User: The target is a Knr4/Smi1-like domain-containing protein from Vibrio.

Target sequence: MNIKLERTGRTIALDDLFDLEGIIGFDLPEQFKNFYLKNNGGVPNPNHFPAHKEFDPICISSFLCVKYPCGTENNIEDTYQKGVRKNYLPSDLLPFAVDWGGNYICINKINEIFFYSVDRWCEDLDNHESINRNKRFICQSFEDFINSLVDEDEAYD

Starting minibinder: SEKKREREKRFLKAVAKYFRRLMDEIEEDSPDDIPFMFAKLKELREIFYELVAIYKGKGNDEVDEILEELEEEVEERYFRVKEELERQ

This is the structural model for those sequences.
């Protein structure tokens, strides 16, 4: 597994990840924490999660940074808190990356990885139905997600 | 190919929508913090021109049109905030 991250944020410590866990109300897997200790966010290369089932590849814009914002996005904590407060993100999903359409890649408390579309919010549905419509499972773990990243040419095969 | 042109069009439409949202959020989140807004818009503008270098002028008129329209919006916001920063 050899993704490279560019434009990474300021280095964090393990206590910063414990603070994040306190904010979101669940523990993050060791693979997630070790990744962020080594690379606080940034732009991955390769940057595509390949096509799966009927879905096109996901083209990742960046991994969100813990504590210290980097790039054009807010940090992971503010992104989560704003989404939950404004009722467009369920509290059991932590967004950790964004695609080039502004949609989120999220992790839950059992290390499952989801794509979460913010563009498909429907005012006519209740919150639960809108969340279920906008959420789709993509892989079993953070490590599987990282290990699946490929370049554009391979992603469409 | 026609498939590649259609993929690029869909991608750049999504990017344009995302960049517009980001620019709105930058101005909304800290309306009185001009240096913060400028730093974020400057970075977004740099990223925009990296995309222009990759996608513009490659024979896809629809992509060129999307990028030209987005360029006007990015430049307008960037220079408006830059001018405000320089007044301080």
């Amino acid at each position: 597994m050899n993704i490279k991250l560019e434009r990474t944020g300021r280095t964090i410590a393990l206590d910063d990840l414990f603070d994040l866990e306190g904010i979101i109300g669940f523990d993050l897997p060791e693979q997630f924490k070790n990744f962020y200790l080594k690379n606080n966010g940034g732009v991955p290369n390769p940057n595509h999660f390949p096509a799966h089932k009927e879905f096109d590849p996901i083209c990742i814009s960046s991994f969100l940074c813990v504590k210290y914002p980097c790039g054009t996005e807010n940090n992971i904590e503010d992104t989560y808190q704003k989404g939950v407060r404004k009722n467009y993100l369920p509290s059991d999903l932590l967004p950790f990356a964004v695609d080039w359409g502004g949609n989120y890649i999220c992790i839950n408390k059992i290390n499952e990885i989801f794509f979460y579309s913010v563009d498909r919010w429907c005012e006519d549905l209740d919150n639960h139905e809108s969340i279920n419509r906008n959420k789709r499972f993509i892989c079993q773990s953070f490590e599987d997600f990282i290990n699946s990243l490929v370049d554009e040419d391979e992603a469409y095969d | 190919s026609e498939k590649k042109r259609e993929r690029e069009k869909r991608f750049l439409k999504a990017v344009a929508k995302y960049f517009r949202r980001l620019m709105d959020e930058i101005e909304e989140d800290s309306p009185d913090d001009i240096p913060f807004m400028f730093a974020k818009l400057k970075e977004l503008r740099e990223i925009f021109y990296e995309l222009v270098a990759i996608y513009k002028g490659k024979g896809n008129d629809e992509v060129d049109e999307i990028l030209e329209e987005l360029e006007e919006e990015v430049e307008e916001r960037y220079f408006r905030v830059k001018e405000e920063l320089e007044r301080q």

Every structure and binding outcome here is predicted from a modelled interface rather than measured.

With the starting design as the reference, what do R21P and L51Q do?

Advisor: Together they are predicted to be severely damaging, and the mutant cannot be placed reliably on the target. In the reference, binder Arg21 hydrogen-bonds to the backbone of target Gly102, and binder Leu51 rests against target Trp100. Proline could disrupt the first helix, and glutamine is a polar partner for an aromatic ring, so either may be responsible.

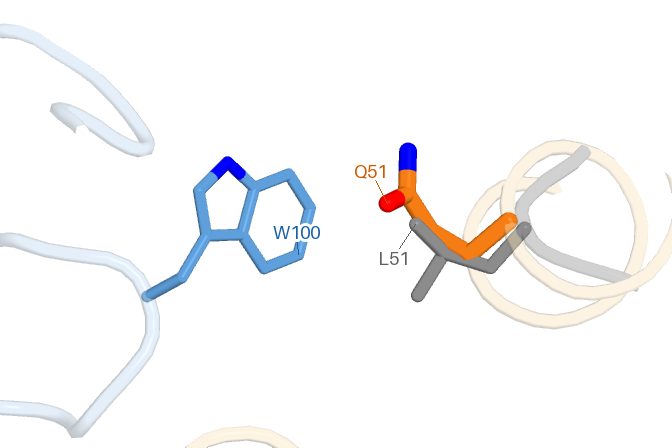
L51Q near target Trp100, with the mutant laid onto the reference pose; the old side chain is gray, the new one orange and target residues blue. In every panel, a dashed line is a polar contact in that particular model; the text counts only contacts that most of the models share.

User: What about Y18H with L51I?

Advisor: This pair is predicted to be harmful. Binder His18 keeps tyrosine's hydrogen bond to target Glu73 and adds backbone bonds to Trp100 and Gly102, but loses the packing against Glu73 and Val98. Binder Ile51 still meets Trp100, while binder Lys17 loses its salt bridge to target Asp119. Extra hydrogen bonds may not make up for a smaller ring.

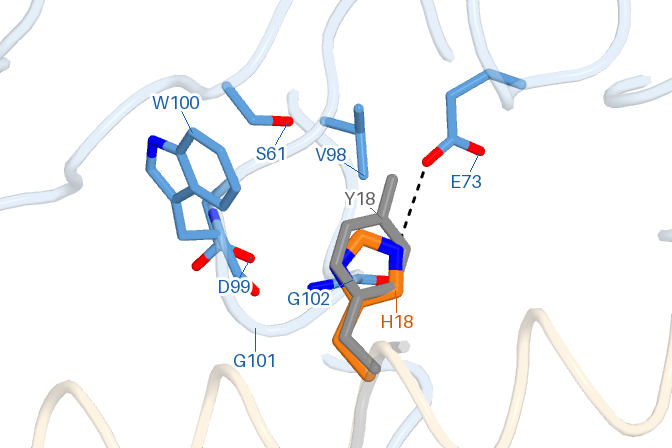
Y18H with target Glu73, Val98 and Trp100 through Gly102.

User: And R10K with F36L?

Advisor: The mutant is predicted to be advantageous and becomes the reference. Binder Lys10, still positive, preserves the salt bridge to target Asp56, and neither residue at 36 makes lasting contact. Binder Glu25 now sits near the like-charged target Glu73, and binder Lys40 loses a bond to the backbone of target Gly71. These contacts do not explain the gain.

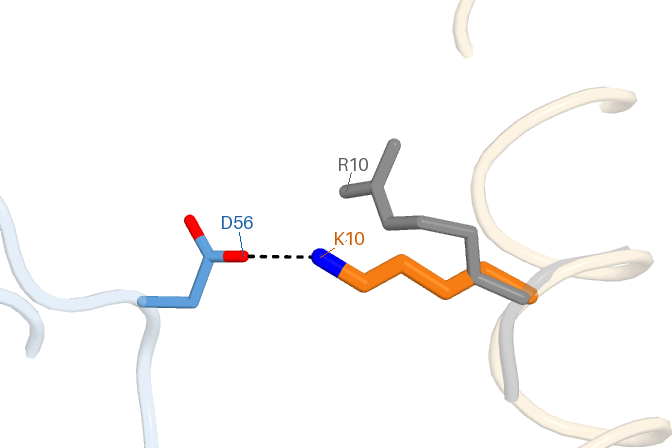
R10K beside target Asp56.

User: How do F11M and E50F fare?

Advisor: They are predicted to be very harmful. Binder Phe11 lies against target Cys59 and Trp100, whereas methionine retains only Trp100. Replacing binder Glu50 removes a salt bridge to target Arg7, and the phenylalanine finds no partner. Both losses could matter.

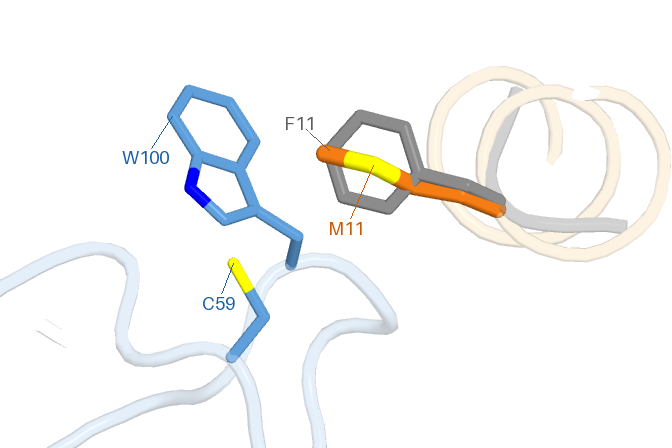
F11M with target Cys59 and Trp100.

User: What happens with R21K and L44A?

Advisor: The combination is predicted to be damaging. Binder Lys21 loses the backbone bond and only grazes target Gly102 and Val118. Binder Ala44 hardly reaches target Thr72, which leucine covers, although binder Leu22 now contacts it. The shorter side chain at 44 plausibly loosens this patch, but its effect is not isolated.

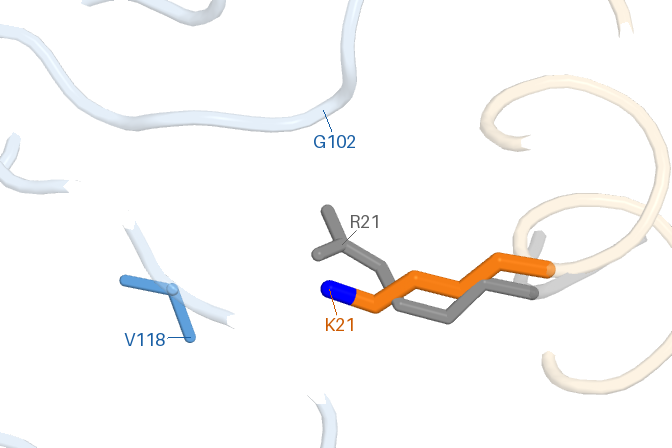
R21K near target Gly102 and Val118.

User: And R7F together with E25G?

Advisor: These are predicted to be strongly damaging. Binder Phe7 keeps arginine's contact with target Tyr156 and adds Asp56, but sets an uncharged ring beside that acid. Binder Gly25 gives up a salt bridge to target Lys82, and glycine may also destabilize the helix.

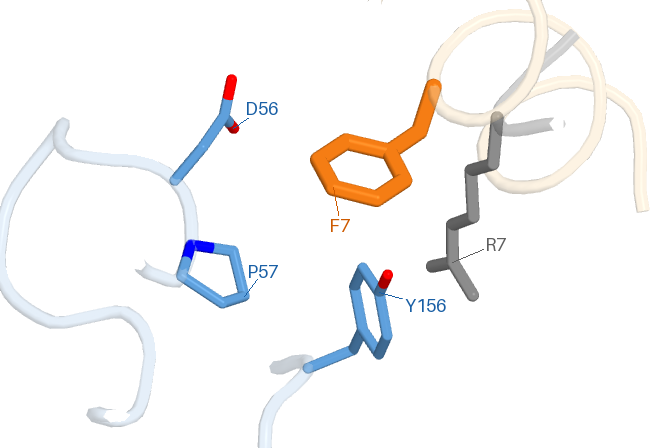
R7F among target Asp56, Pro57 and Tyr156.

User: What if R7V is paired with R21K?

Advisor: That is predicted to be highly harmful, leaving no trustworthy binding arrangement. In the reference, binder Arg7 lies against target Tyr156 and binder Arg21 bonds to Gly102. Valine may be too short to replace arginine's long side chain, though the lysine could contribute too.

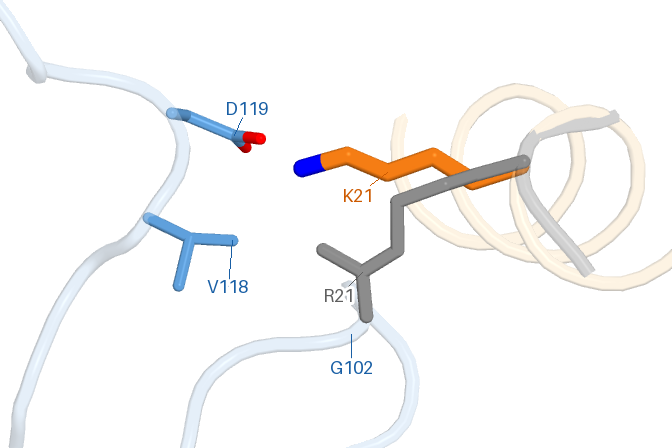
R21K near target Gly102, Val118 and Asp119, with the mutant laid onto the reference pose.

User: What does E46R do alone?

Advisor: It is predicted to be helpful, so the reference now includes it. Binder Glu46 has no persistent partner, and the arginine lands near target Arg7, which would ordinarily repel it. Elsewhere, binder Arg21 gains contact with target Val118, and binder Glu25 and Tyr18 ease away from target Glu73. The benefit may therefore be indirect.

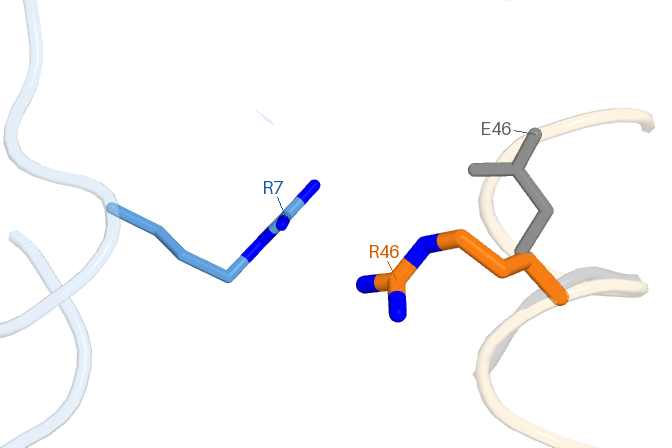
E46R near target Arg7.

User: How about I54K and E73P in the binder?

Advisor: Predicted to be advantageous, both are carried into the reference. Neither position, in the second and third helices respectively, holds a contact before or after. Binder Tyr18 even loses its packing against target Trp100, as does binder Arg21 against Val118, so the interface offers no clear explanation.

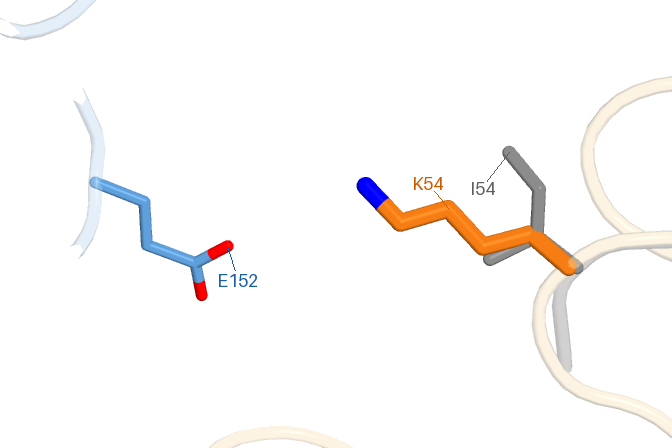
I54K with target Glu152.

User: And R5K with E25D?

Advisor: They are predicted to be tolerated, with little change, and the reference stays. Binder position 5 engages nothing on the target either way, and binder Asp25, shorter but still acidic, maintains the salt bridge to target Lys82.

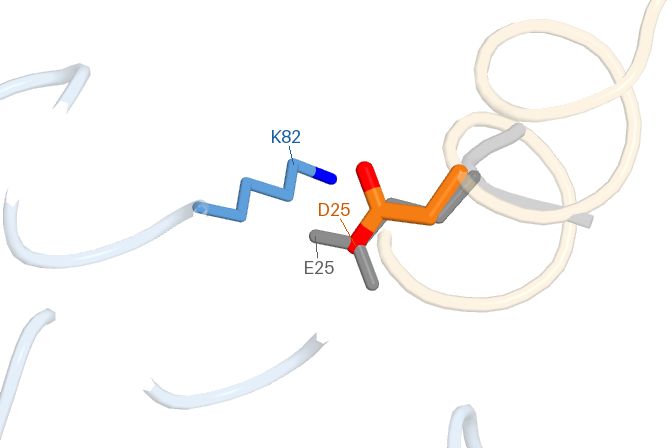
E25D beside target Lys82.

User: What comes of A14F and Y18D?

Advisor: This mutant is predicted to be harmful. Binder Phe14, like alanine, only brushes target Trp100 and Gly101. Binder Asp18 loses tyrosine's contacts with target Val98 and Gly102 and trades its hydrogen bond to Glu73 for a nearby like charge. Binder Phe19 leaves Trp100, and binder Arg21 shifts from Gly102 to Glu73. As with histidine, losing the large ring is a likely cause.

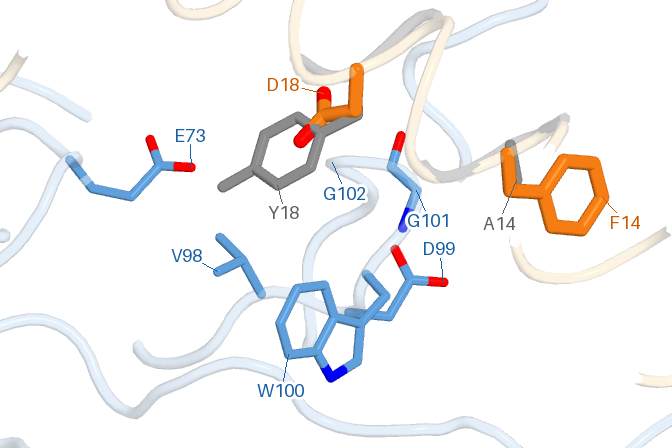
Y18D and A14F with target Glu73 and Val98 through Gly102.

User: What about K10H with R21S?

Advisor: The pair is predicted to be harmless but no improvement, so it is not kept. Binder His10 drops the salt bridge to target Asp56, and binder Ser21 drops arginine's bond to Gly102 and salt bridge to Asp119. Binder Leu44 also leaves target Thr72. These contacts appear dispensable here, which cautions against blaming the earlier losses on them alone.

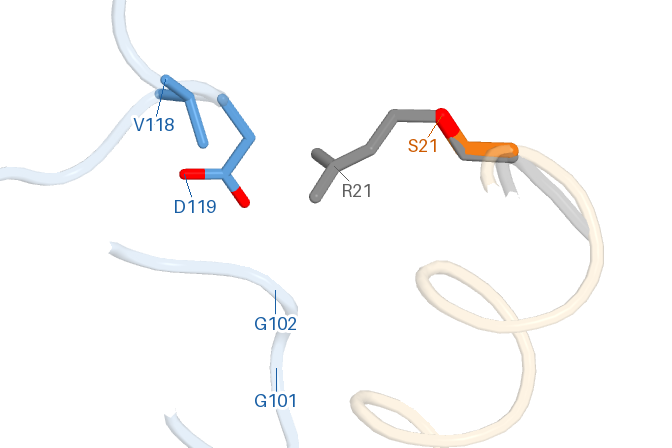
R21S near target Gly101, Gly102, Val118 and Asp119.

User: And R21N with E25I?

Advisor: These are predicted to be tolerated, roughly matching the reference, which stands. The binder gives up its links from 21 to target Gly102 and Asp119, from 25 to Lys82, and from 44 to Thr72. Both new side chains settle against target Trp121, which may compensate.

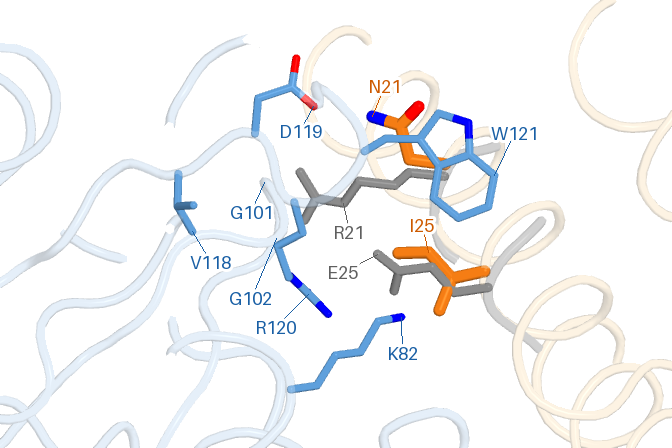
R21N and E25I with target Lys82, Gly102, Asp119 and Trp121.

User: How do R7T and R46W turn out?

Advisor: They are predicted to be damaging. Binder Thr7 still meets target Tyr156, while binder Trp46 removes the like-charge pairing with target Arg7 but scarcely touches it. Every mutant lacking binder Arg7 has fared worse, suggesting that its length or charge matters, although each carries a second mutation.

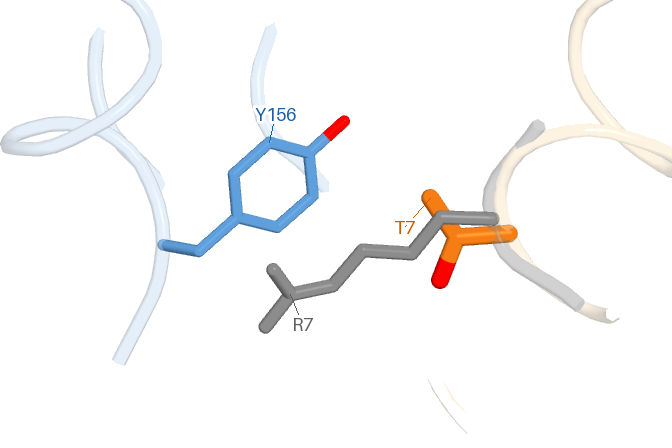
R7T beside target Tyr156.

User: What does E76R do?

Advisor: This charge reversal is predicted to be neutral and is not adopted. Binder position 76, in the third helix, stays clear of the target with either side chain.

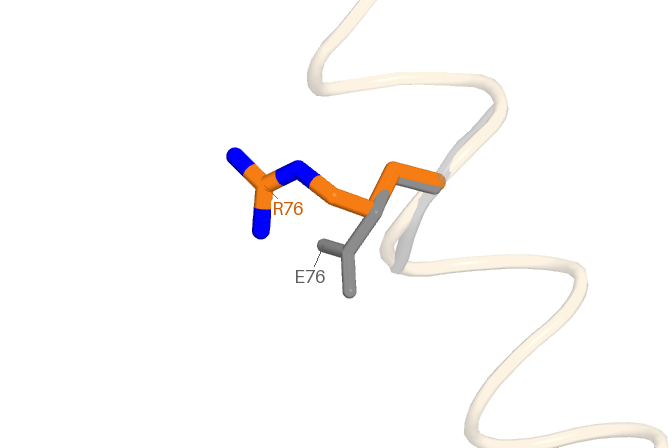
E76R, with no target residue close enough to draw.

User: And R77H?

Advisor: It is predicted to be harmless, and the reference is unchanged. Neither arginine nor histidine at binder position 77 reaches the target, consistent with the lack of effect.

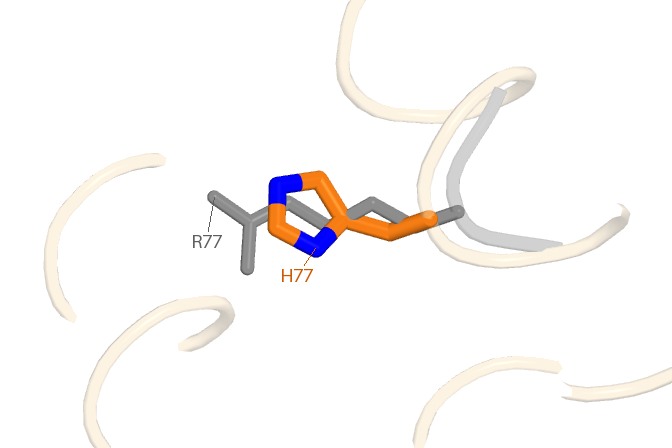
R77H, with no target residue near enough to show.

User: What about F11Y with V15A?

Advisor: The two are predicted to be severely harmful. Binder Tyr11 retains target Cys59 and Trp100 and adds a hydrogen bond to Trp100, but binder Ala15 only skims the tryptophan that valine rests on. Binder Tyr18 regains Trp100, while binder Arg21 loses Asp119. Thinner nonpolar cover at 15 or an ill-suited hydroxyl at 11 could account for the loss.

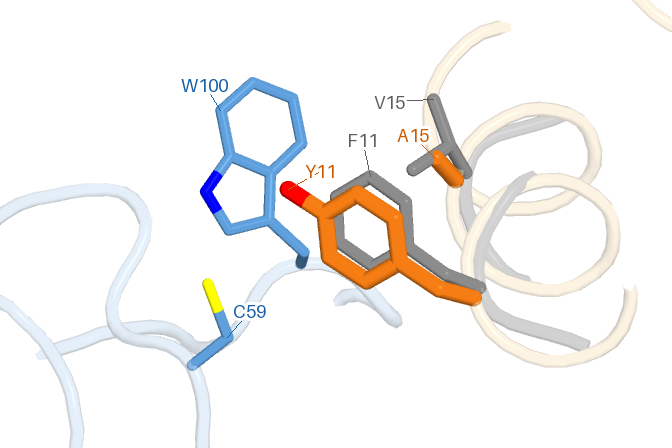
F11Y and V15A with target Cys59 and Trp100.

User: Which design is best overall, and what does this target want?

Advisor: The best carries R10K, F36L, E46R, I54K and E73P. It is predicted to bind far better than the start, with a confidently modelled interface.

Final sequence: SEKKREREKKFLKAVAKYFRRLMDEIEEDSPDDIPLMFAKLKELRRIFYELVAKYKGKGNDEVDEILEELEEPVEERYFRVKEELERQ

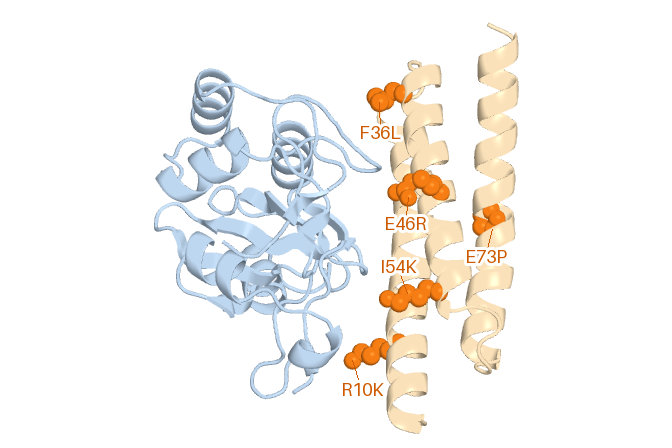
The final complex, with the target pale blue, the binder pale orange and side chains that differ from the start as orange spheres.

The predictions favor nonpolar cover for target Trp100 from binder Phe11, Val15, Phe19 and Ile47, with Leu51 retained. They also favor binder Tyr18, spanning target Val98, Gly101 and Gly102 while bonding to Glu73, and binder Arg7 against Tyr156. Most of this evidence comes from paired mutations, so individual contributions remain uncertain.

Binder Leu22, Lys40, Glu43 and Leu44 surround target Thr72. Binder Lys10 and Arg21 pair with target Asp56 and Asp119, and binder Glu25 and Asp29 with Lys82, though positions 10, 21 and 25 accept some substitutes. Arginine is favored over glutamate at 46, for reasons the contacts leave unclear.

The predictions argue against shrinking or adding polarity to the side chains around target Trp100, placing an acid at binder position 18, replacing binder Arg7, and probably putting proline or glycine in the first helix.